The target is an archaeal PRC-barrel domain-containing protein, or possibly one domain of it: MVLELNVTERKDVITKDGKKIGTLIGANVDTKTWTVLTLVVEVFKEVIEDLKIKKSVLKAPKITLKTDIVSVVGDVVQLSVDIKELKDYI

The starting binder is an antibody Fv made of VH and VL chains: VH: EVQLVESGGGLVQPGGSLRLSCAASGFTFDDYRMHWVRQAPGKGLEWVASISLYVDSTSYADSVKGRFTISADTSKNTAYLQMNSLRAEDTAVYYCARLMLEGDVPLYYLDYWGQGTLVTVSS VL: DIQMTQSPSSLSASVGDRVTITCRASQSVSYFFAWYQQKPGKAPKLLIYSASYLQSGVPSRFSGSRSGTDFTLTISSLQPEDFATYYCQQDGSKGHRYTFGQGTKVEIK

Numbering is sequential along each chain. Binder residues are labelled VH or VL, and all others belong to the target. The site includes strand residues such as Val2, Asn28, Leu37 and Lys66, loops around Lys32 and Lys54, and the C-terminal stretch from Lys87 to Ile90. All structures and binding changes described here are computed predictions, not observations. Each candidate is made from, and compared with, the best design so far, called the template.

## Candidate 1: VL p.Tyr53Asn

VL Tyr53, in CDR-L2, lies against Met1, Asp30 and Lys32 and hydrogen-bonds to each. With asparagine in its place, the candidate ranks about the same. The smaller residue touches only Lys32, suggesting that the tyrosine's wider network is dispensable.

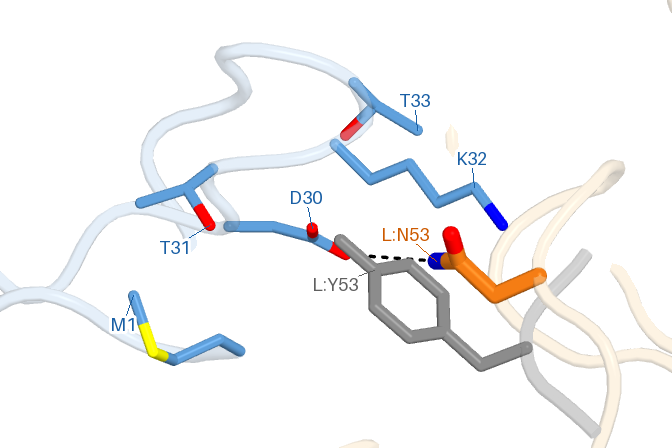
VL p.Tyr53Asn, with the old side chain gray, the new one orange, and target Met1 and Asp30 to Thr33 blue. These views use one predicted model apiece and draw its polar contacts as dashes; the text counts only contacts that most of the models share.

## Candidate 2: VH p.Arg33Leu

Leucine replaces VH Arg33, which hydrogen-bonds to the Ile90 backbone from CDR-H1. Predicted binding hardly changes. Leucine finds no lasting contact, so the arginine's bond probably contributes little.

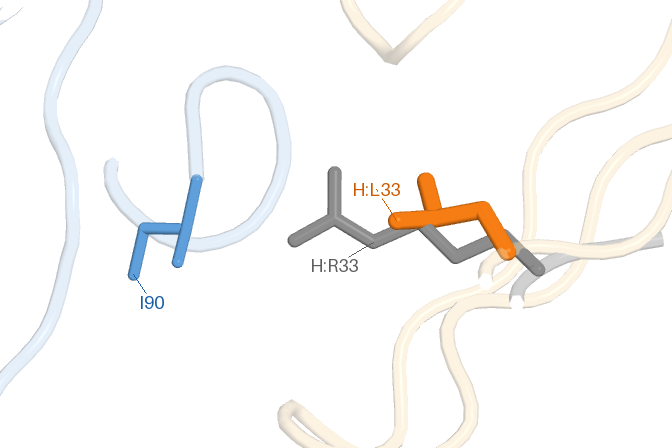
VH p.Arg33Leu beside target Ile90.

## Candidate 3: VL p.Gly95Leu

This mutation adds a side chain to VL Gly95, whose backbone hydrogen-bonds to Lys66 and Asp88 from CDR-L3. The calculation has no clear preference. Leucine rests against Asp88 and Tyr89 but loses the glycine's bonds, perhaps an even trade.

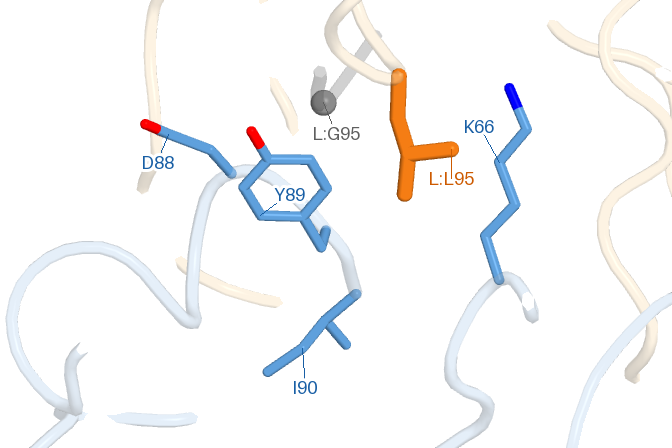
VL p.Gly95Leu with target Lys66 and Asp88 to Ile90.

## Candidate 4: VL p.Phe32Tyr

A hydroxyl is added to VL Phe32, the CDR-L1 ring that meets Leu37. The candidate ranks level with the template. Tyrosine keeps that hydrophobic contact, and its hydroxyl gains no target partner.

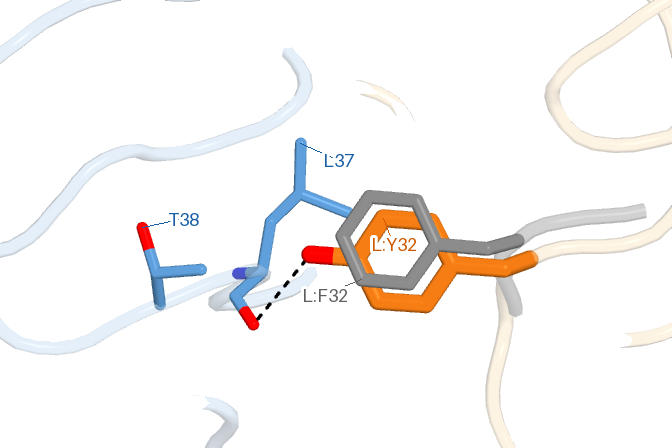
VL p.Phe32Tyr near target Leu37 and Thr38.

## Candidate 5: VH p.Arg33Ser and VH p.Leu53Met

These mutations replace the arginine bonded to Ile90 and a CDR-H2 leucine that grazes Lys54. Together they are expected neither to help nor to hurt. Neither new residue holds a target contact, again suggesting that VH Arg33 is not essential.

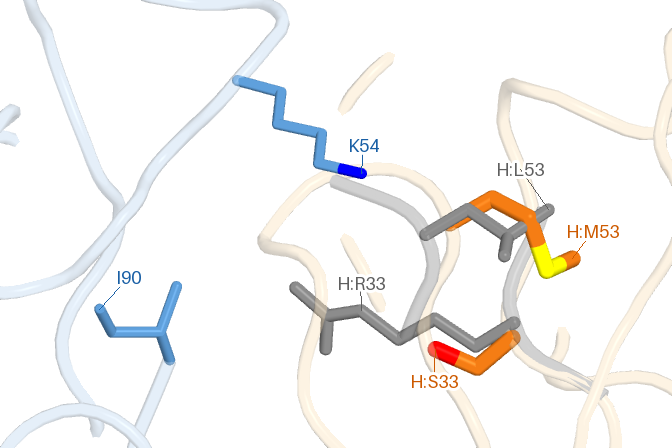
VH p.Arg33Ser and VH p.Leu53Met with target Lys54 and Ile90.

## Candidate 6: VL p.Tyr31Ser and VL p.Ser93Lys

VL Tyr31 leans on Thr35, while VL Ser93 only brushes Lys66, Asp68 and Tyr89. Replacing both leaves the ranking much as it is. The Thr35 contact disappears and the lysine stays peripheral. New hydrogen bonds, from VH Tyr108 to Ile90 and from VL His96 to Lys87, may compensate.

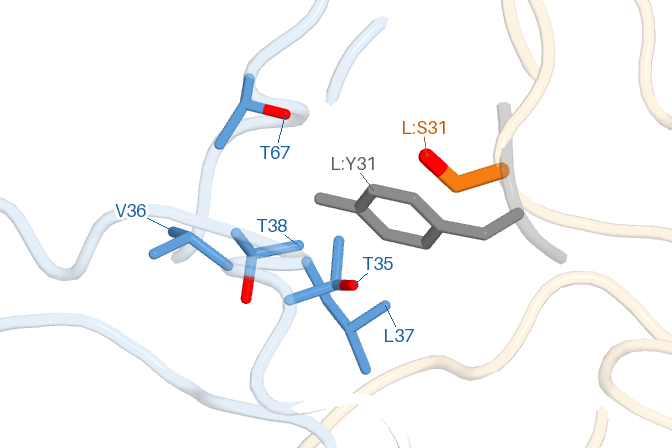
VL p.Tyr31Ser with target Thr35 to Thr38 and Thr67.

## Candidate 7: VH p.Val105Lys

Lysine replaces VH Val105, which sits against Asn28 from CDR-H3. The result is a poorer predicted binder. Its placement on the target is uncertain, so new contacts cannot be assigned. A long, charged side chain may fit badly where compact valine sits.

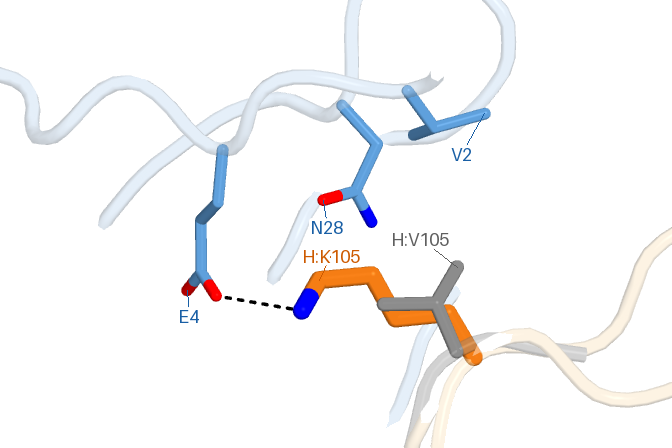
VH p.Val105Lys with target Val2, Glu4 and Asn28.

## Candidate 8: VL p.Phe32Trp

The VL Phe32 ring against Leu37 is enlarged to an indole. This candidate ranks better and becomes the template. Tryptophan reaches Lys66 as well as Leu37, and VL Tyr31 gains a hydrogen bond to Asp30, although VL Lys94 leaves Tyr89. Since tyrosine is neutral here, the benefit probably comes from a broader ring that can cover the aliphatic part of Lys66.

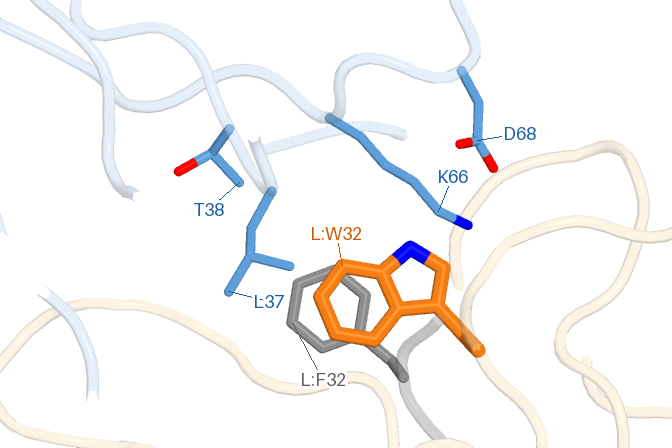
VL p.Phe32Trp with target Leu37, Thr38, Lys66 and Asp68.

## Candidate 9: VH p.Val55Ile

VH Val55, in CDR-H2, touches Lys87 and Ile90, and its backbone hydrogen-bonds to Lys87. Isoleucine makes no appreciable difference to the prediction and is not retained. It keeps the bond and the Ile90 contact but no longer packs against Lys87, while VH Arg33 gains a bond to Ile90.

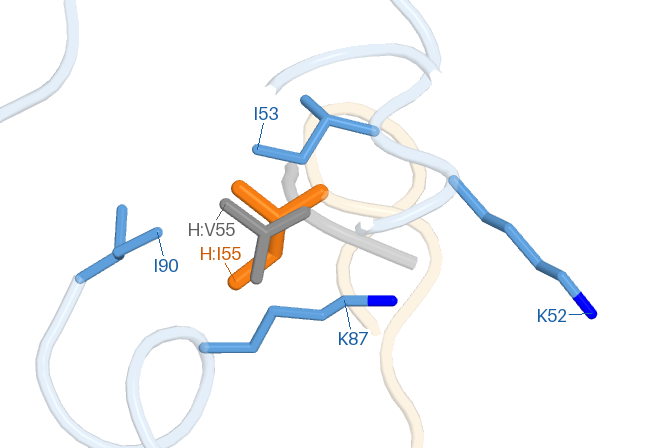
VH p.Val55Ile among target Lys52, Ile53, Lys87 and Ile90.

## Candidate 10: VH p.Asp31Val and VL p.Asp91Trp

VH Asp31 skims Val57, whereas VL Asp91 forms a salt bridge with Lys66, close to the like-charged Asp68. The double mutation is strongly disfavored by the calculation, and no reliable binding geometry emerges. Exchanging the salt bridge for a bulky ring is a plausible cause, but the two effects cannot be separated.

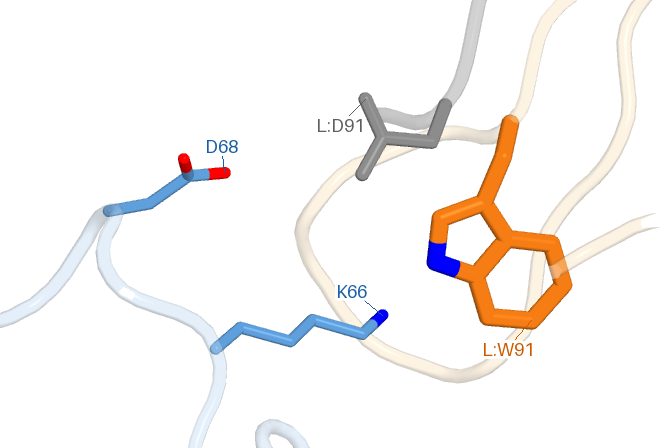
VL p.Asp91Trp beside target Lys66 and Asp68.

## Candidate 11: VH p.Leu53Tyr and VH p.Asp104Trp

Aromatic residues replace VH Leu53, which scarcely reaches Lys54, and VH Asp104, which has no stable target contact. The candidate is a better predicted binder, and both mutations are carried forward. VH Tyr53 settles against Lys54. VH Trp104 hydrogen-bonds to Glu4 and covers Val40, Lys62, Ile63 and Thr64. Burying this strand surface and removing a negative charge near Glu4 could explain the gain, though the tyrosine may also contribute.

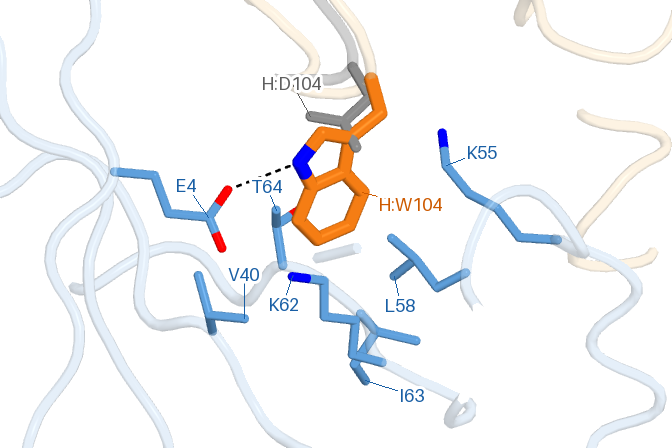
VH p.Asp104Trp with target Glu4, Val40 and Lys62 to Thr64.

## Candidate 12: VL p.Tyr53Asn and VL p.Tyr98Leu

VL Tyr53 still hydrogen-bonds to Met1, Asp30 and Lys32, while VL Tyr98 makes no persistent target contact. Mutating both is expected to help, and the pair enters the template. Asparagine bonds to Asp30 and touches Lys32, and leucine remains unengaged. Elsewhere, VH Asp56 gains salt bridges with Lys54 and Lys87, and VH Leu107 meets Val2, suggesting an indirect adjustment of the interface. The asparagine alone is neutral in candidate 1, but that template differs, so neither mutation can take sole credit.

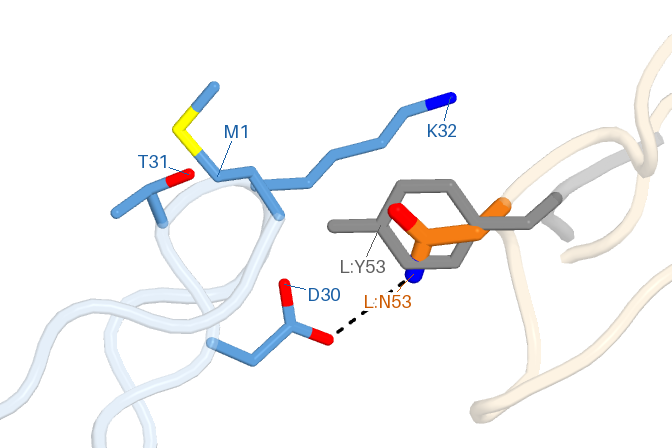
VL p.Tyr53Asn with target Met1 and Asp30 to Lys32.

## Candidate 13: VH p.Val105Leu and VH p.Tyr108Gln

In CDR-H3, VH Val105 contacts Val2 and Asn28, and VH Tyr108 lies along Lys66. With both replaced, the candidate ranks far worse and cannot be positioned with confidence. Crowding at VH position 105 would agree with the earlier lysine result, but losing the ring over Lys66 could matter as much.

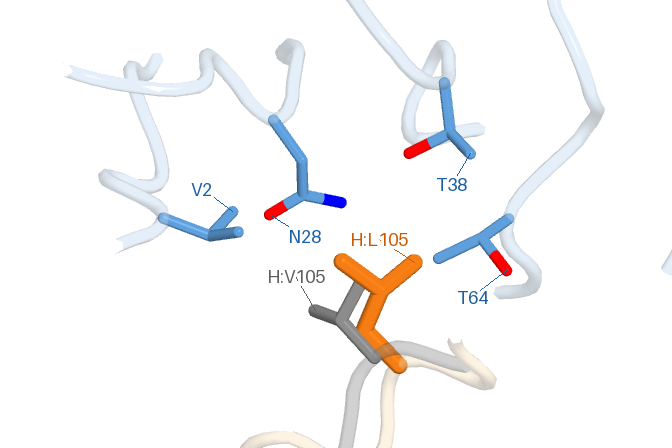
VH p.Val105Leu with target Val2, Asn28, Thr38 and Thr64.

## Candidate 14: VL p.Ser52Asp

Aspartate replaces VL Ser52, whose backbone hydrogen-bonds to Lys32. Predicted binding is essentially unchanged. The backbone bond persists, but the added charge forms no salt bridge with that lysine.

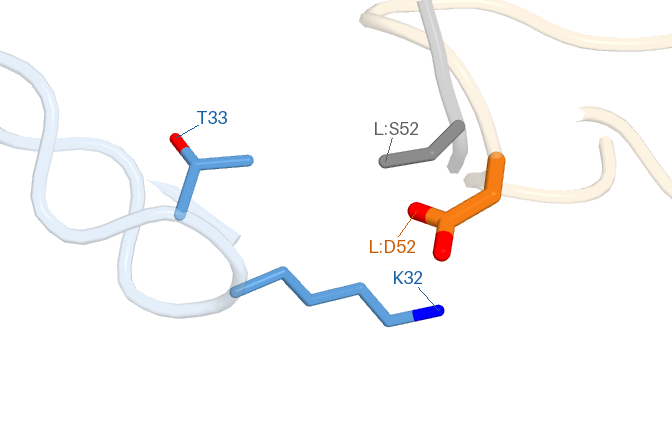
VL p.Ser52Asp beside target Lys32 and Thr33.

## Candidate 15: VH p.Glu102Tyr

VH Glu102 rests on Met1 and Val2 and hydrogen-bonds to the Val2 backbone. The tyrosine variant ranks alongside the template. It keeps the packing without the bond, and the VH Asp56 salt bridges also vanish, so these polar contacts appear not to be decisive.

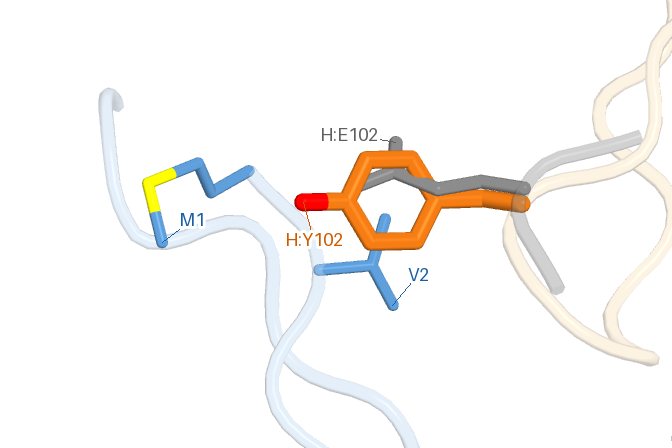
VH p.Glu102Tyr beside target Met1 and Val2.

## Candidate 16: VH p.Val55Ile

Isoleucine again replaces VH Val55, which now touches Ile90 and bonds through its backbone to Lys87. This time the mutation is favored by the calculation and is kept. Its own contacts match valine's. Elsewhere, VH Arg33 bonds to Ile90 and VL Lys94 meets Tyr89, while other contacts lapse, including the bond from VL His96 to Ile90. These exchanges do not clearly explain the gain, but the contrast with candidate 9 suggests a dependence on the intervening mutations.

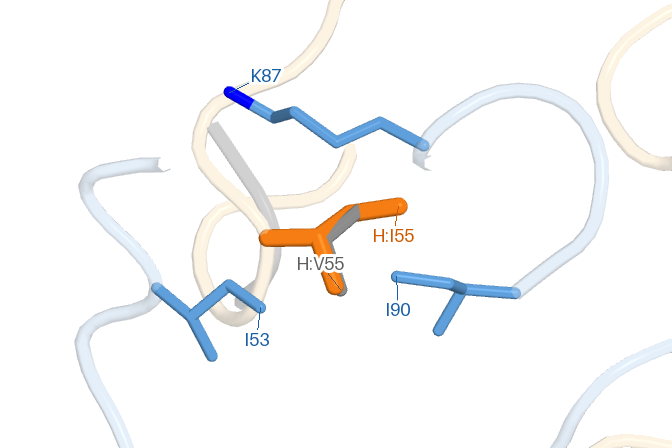
VH p.Val55Ile with target Ile53, Lys87 and Ile90.

## Candidate 17: VL p.Gly95Val

Valine replaces VL Gly95, which shares a backbone hydrogen bond with Asp88. The ranking scarcely moves, and glycine stays. Valine keeps the bond and adds contacts with Lys66 and Tyr89, while VH Tyr108 loses its bond to Ile90. As with leucine, extra packing here brings no evident advantage.

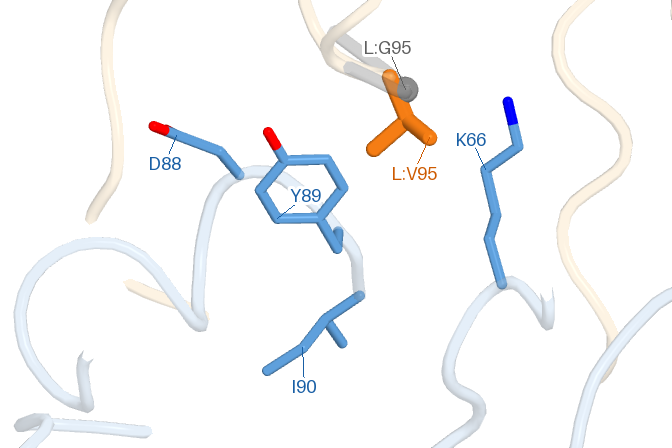
VL p.Gly95Val with target Lys66 and Asp88 to Ile90.

## The final design and the preferences of the site

The best design is candidate 16: VH: EVQLVESGGGLVQPGGSLRLSCAASGFTFDDYRMHWVRQAPGKGLEWVASISYYIDSTSYADSVKGRFTISADTSKNTAYLQMNSLRAEDTAVYYCARLMLEGWVPLYYLDYWGQGTLVTVSS VL: DIQMTQSPSSLSASVGDRVTITCRASQSVSYWFAWYQQKPGKAPKLLIYSASNLQSGVPSRFSGSRSGTDFTLTISSLQPEDFATYYCQQDGSKGHRLTFGQGTKVEIK

It carries p.Leu53Tyr, p.Val55Ile and p.Asp104Trp in VH, and p.Phe32Trp, p.Tyr53Asn and p.Tyr98Leu in VL. It is a far better predicted binder than the starting Fv, and its interface is modelled with confidence.

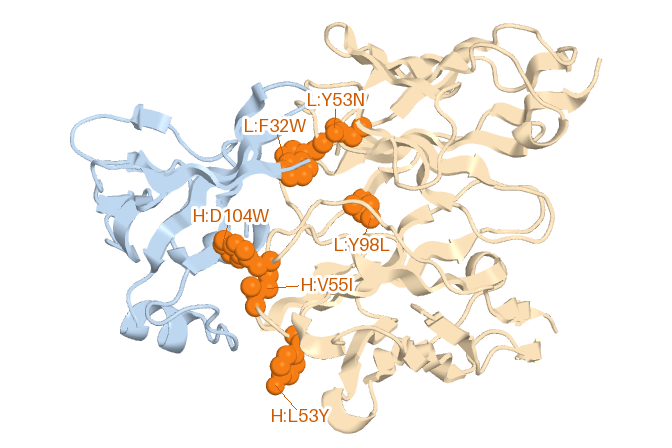
The final complex, with the target pale blue, the binder pale orange, and side chains that differ from the start as orange spheres.

The predictions favor broad aromatic side chains over the target's strands, with VL Trp32 across Leu37, Thr38 and Lys66, and VH Trp104 over Val40 and Lys62 to Thr64. The latter is supported only together with VH Tyr53 against Lys54, just as VL Asn53 is favored only together with VL Leu98. Beside Ile90, a branched hydrophobic residue suits VH position 55, with isoleucine preferred once the other mutations are present.

Lys66 appears central, held by a salt bridge from VL Asp91 and flanked by VL Trp32 and VH Tyr108. The predictions favor preserving this arrangement and the compact VH Val105 at Asn28. Every disfavored candidate disturbs at least one of the two, although only lysine at VH position 105 is tested alone. Little gain is expected from adding aliphatic bulk at VL position 95, or from polar groups that find no partner on the target.